Researcher: The target is a hypervirulence-associated TUDOR domain-containing protein from leotiomyceta: MPQYKEGQNVRYKPVGGPDSNTPESTGCIMSVLTEPGTQAGRNVDASESRPRYEIENQNTGKTTTIYEENILGTV

The starting antibody Fv, numbered sequentially along each chain, is: VH: EVQLVESGGGLVKPGGSLKLSCAASGFTFSEYVMSWVRQSPEKRLEWVATIFKSASTTYYPDSVKGRFTISRDNAKNTLYLQMSSLRSDDTAIYYCTRWQKIGLILGYWGQGTILTVSS VL: DIVVTQSPKFMSTSAGDRVSITCKARQDVGKNFNWYQQKPGQSPKLLIYRVSNRHTGVPDRFTGSGSGTDFTLTISSVQSEDVADYFCQQYNNGILTFGAGTKLELK

Folding the sequences together gives this model.
Amino acid sequence: MPQYKEGQNVRYKPVGGPDSNTPESTGCIMSVLTEPGTQAGRNVDASESRPRYEIENQNTGKTTTIYEENILGTV
Amino acid sequence: EVQLVESGGGLVKPGGSLKLSCAASGFTFSEYVMSWVRQSPEKRLEWVATIFKSASTTYYPDSVKGRFTISRDNAKNTLYLQMSSLRSDDTAIYYCTRWQKIGLILGYWGQGTILTVSS
Amino acid sequence: DIVVTQSPKFMSTSAGDRVSITCKARQDVGKNFNWYQQKPGQSPKLLIYRVSNRHTGVPDRFTGSGSGTDFTLTISSVQSEDVADYFCQQYNNGILTFGAGTKLELK
């Protein structure tokens, strides 16, 4: 079950796990997948228990796709 | 080429209802976030609704929340705005807009359809 | 309850002049800040996106700048075809807010 929805601004880590040394980024959720599909130009896996998020970085405009564990919270 | 064609505007009395449509072509409609923006007779722009690709996520400003409903039919490439409890200050040109994929940008605007709310 | 403040409301200038239009956001929106141009009798169209990027076909005389809460649109040498209304717009958590607009006229 997704905790976040399209249009929300979130803090996230674009690479690595949530506990990695990757700096936090802030961005906007552009799509949420609960089944396999395409995000950020990539084919990705997703399910109701492990939803996947397409996020656009608010400072760089770079789009990435991550699982929910890499989202650290809303802003 | 991207085209957005609004329809359904007209003259409505206060308290009335009206449904606007926007026919989209030239792009994969289901892949884009869509919004409605209105322009008052004083030329002020006000965003009034957004619907994301899933069609279940929508946003509204307080000025229209509870009175306006945005929806989409991805099979028909059509965006809708159902308006109810209309007031004179809802009088405006209503534009259908498509977001770009980068920058949270209203990149394409239709020609608009005119709603006049008057007794 | 002002969210985006745009100034000036009206600007009367001569062709070739350098002009600036400013918008102040209530809070830091990163680069989620855009500018639109609306020529007489036309729909608005995208001019500058993500603070400083010109949309396709926009002449170099239009530049966007700013950061944090303060944003500026500059026209380095105004031409007659630049007579228009100009609007800034911010995005934050699903909410889009436009500035009140600036009407640019030639003397």

How does it sit?

Modeller: Heavy-chain F52, S54, T57 and Y59 gather around target E6, and heavy-chain K53 forms a salt bridge with target E54. Heavy-chain W99 and L104 cover target M30, while the light chain reaches target G7, N9, C28, Q58 and N59. All structures and outcomes here are computed predictions, unverified by measurement.

Researcher: Would heavy-chain K53L, T57N and Y59R with light-chain R50N mature affinity?

Modeller: No, predicted affinity erodes sharply. The substitutions remove the lysine paired with target E54 and two side chains that hydrogen-bond to target E6. Those losses plausibly matter, but no reliable pose emerges to show new contacts.

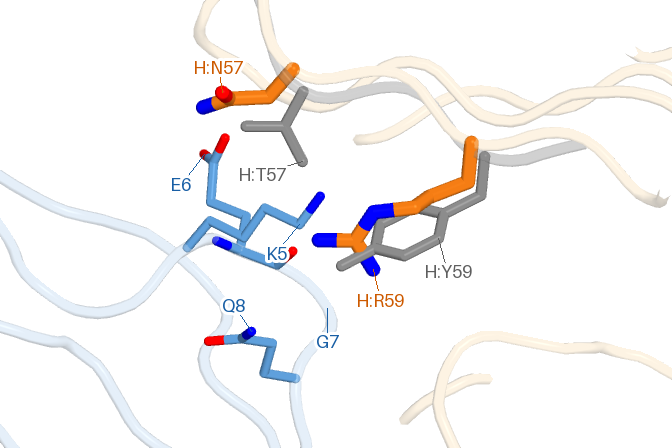
Heavy-chain Y59R and T57N overlaid on the earlier pose near target E6, with old side chains gray, new ones orange and target residues blue. These views use one predicted model apiece and draw its polar contacts as dashes; a bond that most other predictions lack is treated as absent in the text.

Researcher: Is the mutant with heavy-chain I102V and light-chain G30L a stronger binder?

Modeller: Yes, it is predicted to be stronger, and becomes the parent sequence. The shorter valine settles against target G61, which isoleucine only grazes, and leucine supplies packing against target Q58 that glycine lacks. Either could account for the gain.

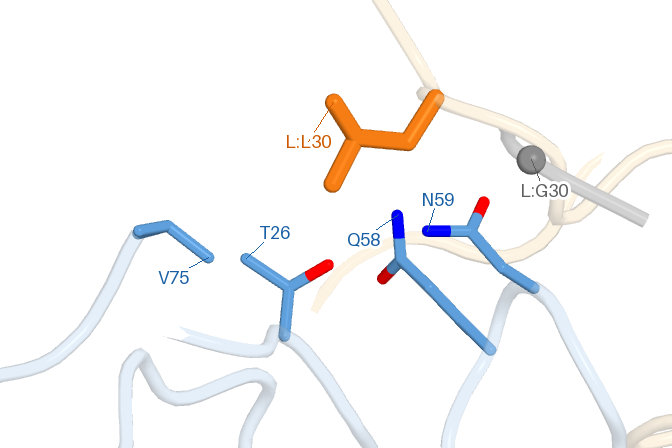
Light-chain G30L beside target Q58 and N59.

Researcher: Does heavy-chain L104M with light-chain N32F, N93T and G94V improve recognition?

Modeller: No, predicted recognition is far worse, with no dependable pose. In the parent sequence, heavy-chain L104 covers target C28 and M30, while light-chain N93 and G94 hydrogen-bond to target N9 and G7, respectively. Beta-branched replacements may distort that light-chain loop.

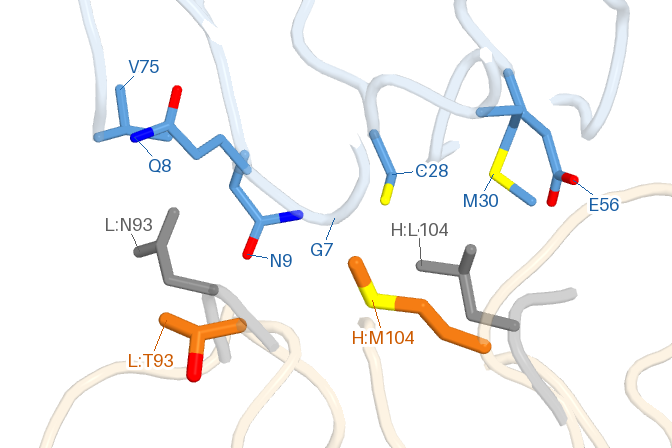
Light-chain N93T and heavy-chain L104M overlaid on the earlier pose near target N9, C28 and M30.

Researcher: Would light-chain L30G and N32S count as affinity-maturing?

Modeller: Yes, predicted affinity matures, making this the parent sequence. Restoring glycine gives up packing on target Q58, which serine only brushes. However, light-chain K31 gains a backbone hydrogen bond to target N59, and light-chain R50 now rests against target T60 and G61. Smaller side chains may let these loops seat better.

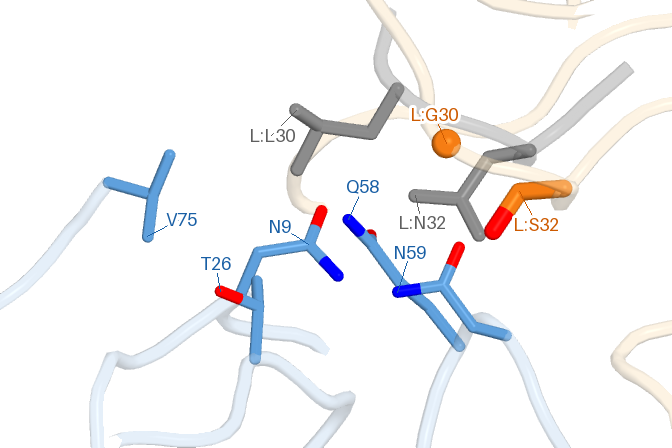
Light-chain L30G and N32S near target Q58 and N59.

Researcher: Does heavy-chain Y59E with light-chain Y91T make a stronger binder?

Modeller: No, it is predicted to be much weaker, and its placement is uncertain. It loses the aromatic rings lying against target K5 to G7 and against target C28. Glutamate may also repel target E6.

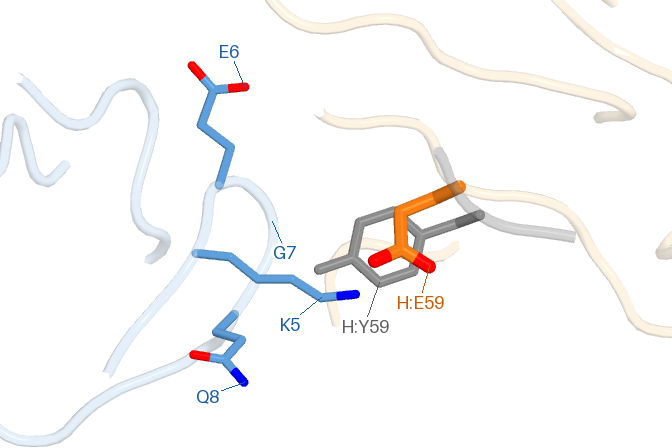
Heavy-chain Y59E beside target K5, E6 and G7.

Researcher: Do heavy-chain Y59K and light-chain S32T improve recognition?

Modeller: No, modelled recognition worsens greatly. Lysine finds no lasting contact despite the nearby target E6, suggesting that positive charge cannot replace tyrosine's packing and hydrogen bond. Threonine meets target Q58, but light-chain K31 loses its bond to target N59.

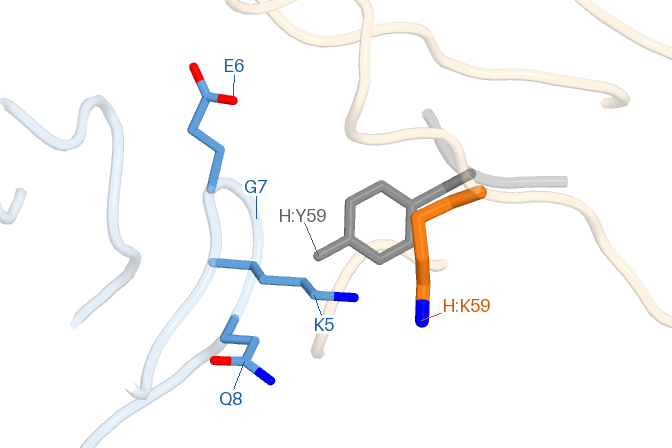
Heavy-chain Y59K beside target K5, E6 and G7.

Researcher: Would heavy-chain K53Y and G103R mature affinity?

Modeller: No, computed affinity falls steeply. Tyrosine trades the salt bridge to target E54 for glancing contacts, and heavy-chain S54 loses its hydrogen bond to target E6. Arginine keeps the backbone bond to target E56 and adds packing there, apparently too little to compensate.

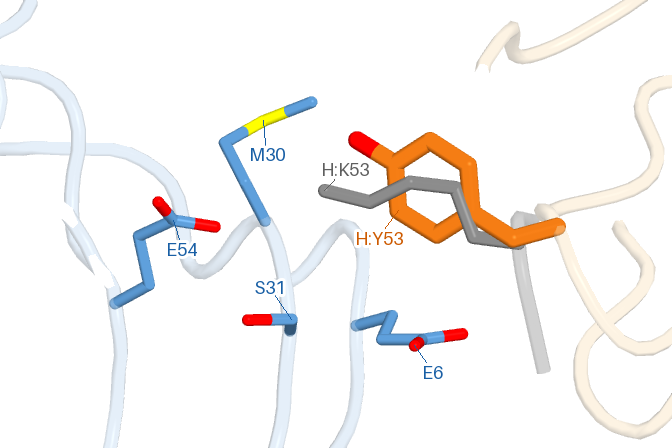
Heavy-chain K53Y near target E6, M30 and E54.

Researcher: Is binding stronger with heavy-chain V33M and F52L plus light-chain S32N and N93D?

Modeller: No, it is expected to be far weaker, and no convincing pose forms. The phenylalanine ring against target E6 and G7 is gone. Aspartate also lacks asparagine's side-chain hydrogen-bond donor, which may matter beside the backbone of target N9 and V75.

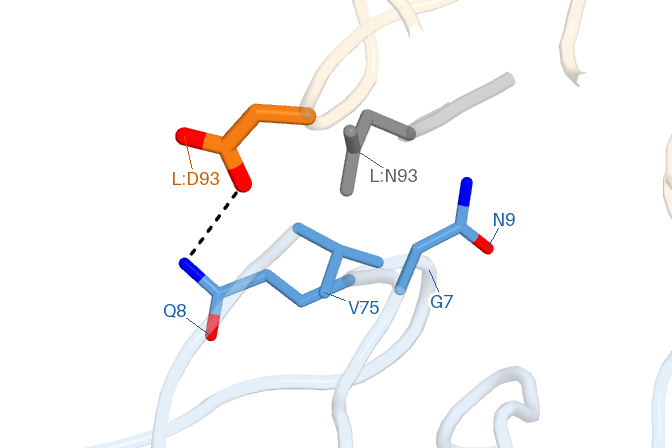
Light-chain N93D near target N9 and V75.

Researcher: Do heavy-chain Q100L and I105T with light-chain Y91F and I95L confer better recognition?

Modeller: Yes, predicted recognition improves, and this becomes the parent sequence. Phenylalanine loses tyrosine's hydrogen bond to target G7 but stays against target C28, so the hydroxyl seems dispensable. The other substituted positions make no persistent target contact before or after. Heavy-chain L104 gains packing on target E56, perhaps through loop reshaping, though no single substitution can be credited.

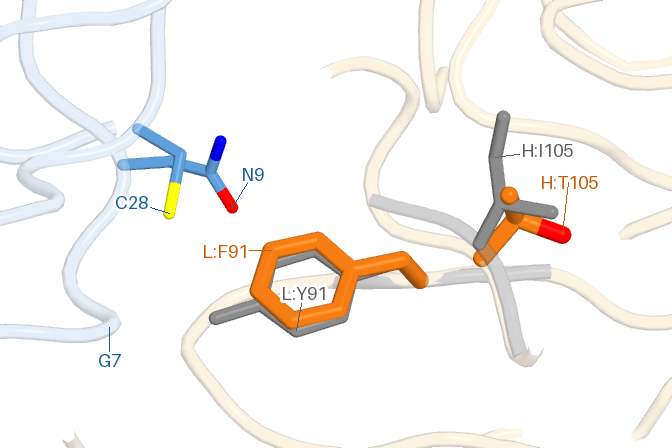
Light-chain Y91F and heavy-chain I105T with target G7, N9 and C28.

Researcher: Would heavy-chain Y59D and V102T with light-chain N93Y and G94Y be affinity-maturing?

Modeller: No, predicted affinity erodes badly, leaving no trustworthy pose. Aspartate may repel target E6, threonine adds polarity where valine meets target E56 and G61, and the tyrosines could crowd the hydrogen bonds at target G7 and N9.

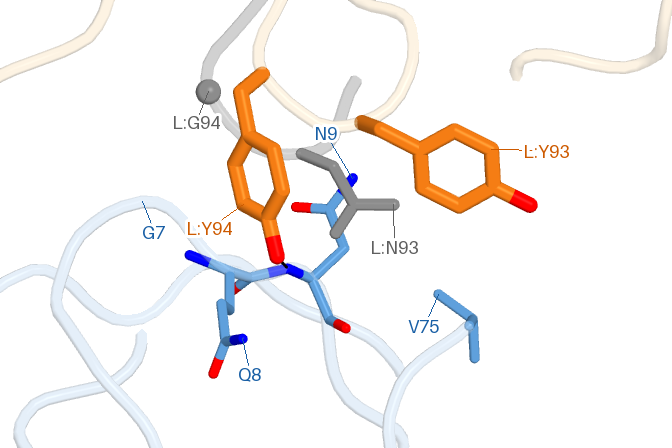
Light-chain N93Y and G94Y near target G7, N9 and V75.

Researcher: Is the heavy-chain F52Y and T57V mutant a stronger binder?

Modeller: No, it is modelled as weaker. Tyrosine stays against target E6 and G7 but loses the parent sequence's packing on target M30. Valine touches target K5 and E6 yet lacks threonine's hydroxyl for bonding to that glutamate. New light-chain backbone bonds to target Q58 apparently do not compensate.

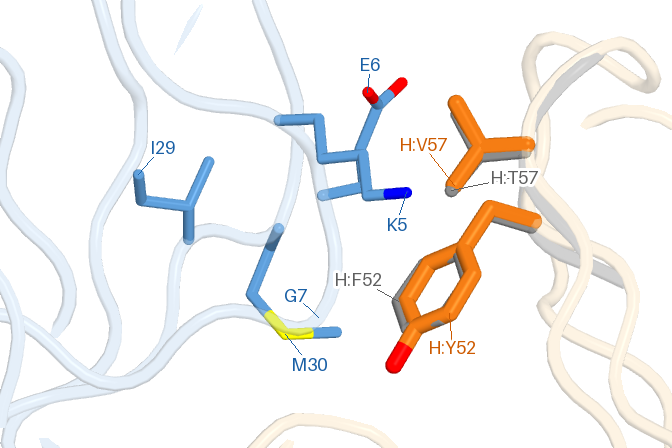
Heavy-chain F52Y and T57V near target K5, E6 and M30.

Researcher: Do heavy-chain V33F and light-chain N92D improve recognition?

Modeller: No, predicted recognition worsens. Phenylalanine presses on target M30, which valine scarcely reaches, but heavy-chain W99 loses its contact there and the salt bridge to target E54 disappears. The ring may displace its neighbours. Aspartate, like asparagine, only skims target N9.

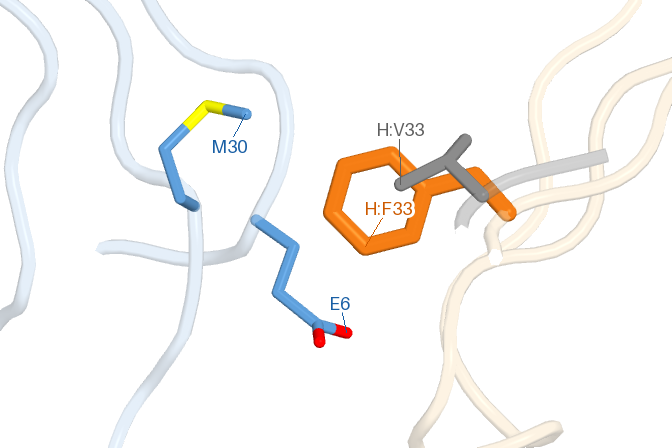
Heavy-chain V33F near target E6 and M30.

Researcher: Would heavy-chain S56D with light-chain N53D, N92S and L95R mature affinity?

Modeller: No, computed affinity erodes. Old and new residues alike make at most marginal target contact, while light-chain K31 switches its hydrogen bond from target N59 to Q58. The contacts do not clearly explain the decline.

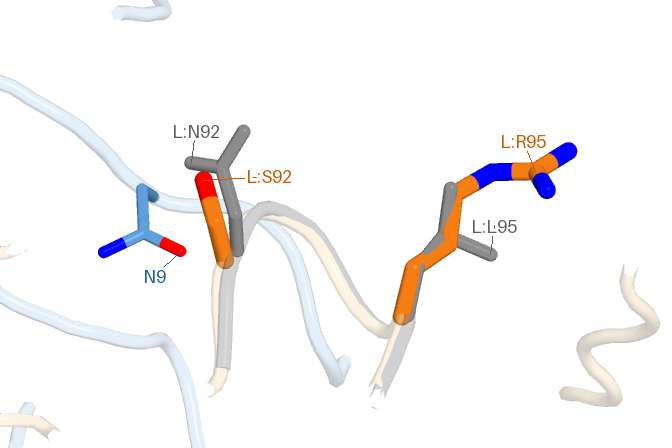
Light-chain N92S and L95R with target N9.

Researcher: Do heavy-chain K101H and L104K with light-chain N92L and G94N strengthen binding?

Modeller: No, predicted binding is far weaker. The new lysine keeps leucine's contact with target C28 but loses target M30 and E56; its charge probably suits the hydrophobic patch poorly. The new asparagine bonds to target G7 through its side chain, replacing glycine's backbone bond, and heavy-chain Y59 loses packing on target K5 and E6.

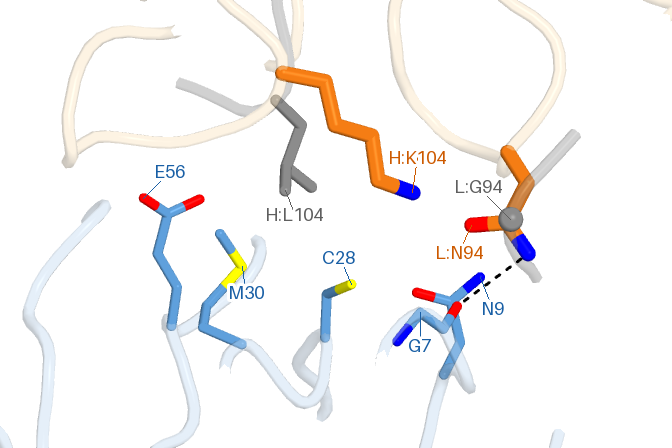
Heavy-chain L104K and light-chain G94N near target G7, C28 and M30.

Researcher: Does heavy-chain G103Y with light-chain R50L improve recognition?

Modeller: No, modelled recognition deteriorates sharply. Leucine cannot make arginine's hydrogen bonds to the backbone of target N59 and T60. Tyrosine retains the backbone bond to target E56, but neighbouring heavy-chain V102 loses its packing, possibly through crowding.

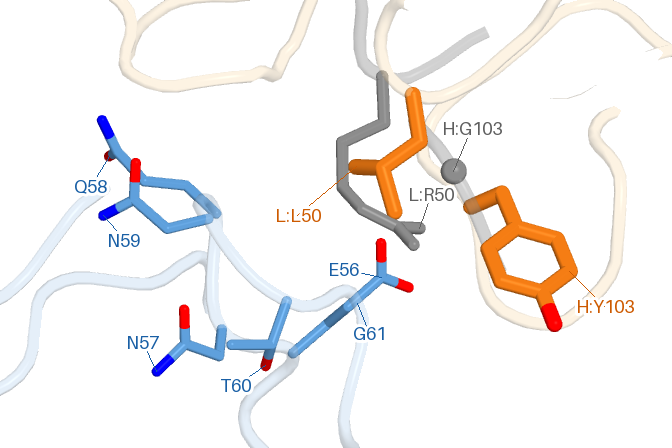
Light-chain R50L and heavy-chain G103Y along target E56 to G61.

Researcher: Would heavy-chain G103H and light-chain N93V mature affinity?

Modeller: No, predicted affinity drops greatly. Valine loses asparagine's hydrogen bonds to target N9 and V75. Histidine preserves the backbone bond to target E56, but heavy-chain V102 again loses its packing, so both substitutions may contribute.

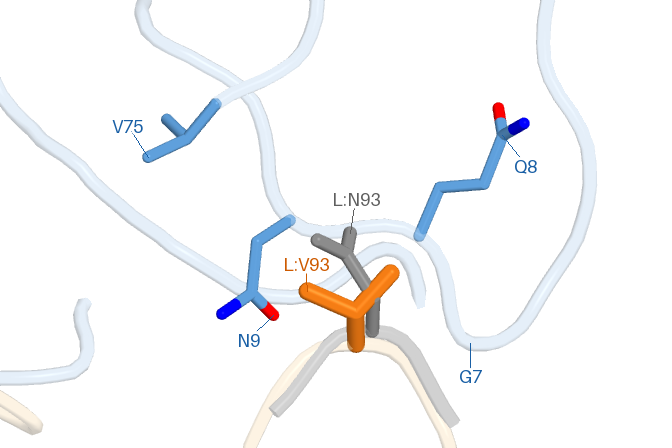
Light-chain N93V near target G7, N9 and V75.

Researcher: Which design comes out best?

Modeller: The one carrying heavy-chain Q100L, I102V and I105T with light-chain N32S, Y91F and I95L. It is predicted to bind far better than the starting design, with a confidently modelled interface: VH: EVQLVESGGGLVKPGGSLKLSCAASGFTFSEYVMSWVRQSPEKRLEWVATIFKSASTTYYPDSVKGRFTISRDNAKNTLYLQMSSLRSDDTAIYYCTRWLKVGLTLGYWGQGTILTVSS VL: DIVVTQSPKFMSTSAGDRVSITCKARQDVGKSFNWYQQKPGQSPKLLIYRVSNRHTGVPDRFTGSGSGTDFTLTISSVQSEDVADYFCQQFNNGLLTFGAGTKLELK

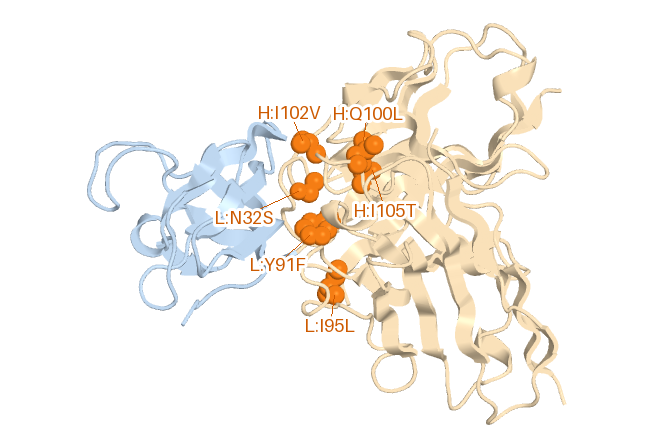
The final complex, with target pale blue, binder pale orange and side chains that differ from the start as orange spheres.

Researcher: What does this target want from a binder?

Modeller: The predictions favor aromatic heavy-chain F52 and Y59 and hydroxyl-bearing S54 and T57 around target E6, with positive heavy-chain K53 opposite target E54. Target C28 and M30 suit hydrophobic cover from heavy-chain W99 and L104 and light-chain F91. Exposed target backbone suits hydrogen bonds from light-chain R50, N93 and G94. Along target E56 to G61, compact heavy-chain V102 and G103 and light-chain S32 are favored.

The predictions discourage charge at heavy-chain 59 or 104, bulk at heavy-chain 33 or 103 or light-chain 94, and loss of the amide at light-chain 93. Because every mutant combines substitutions, these individual preferences remain inferences.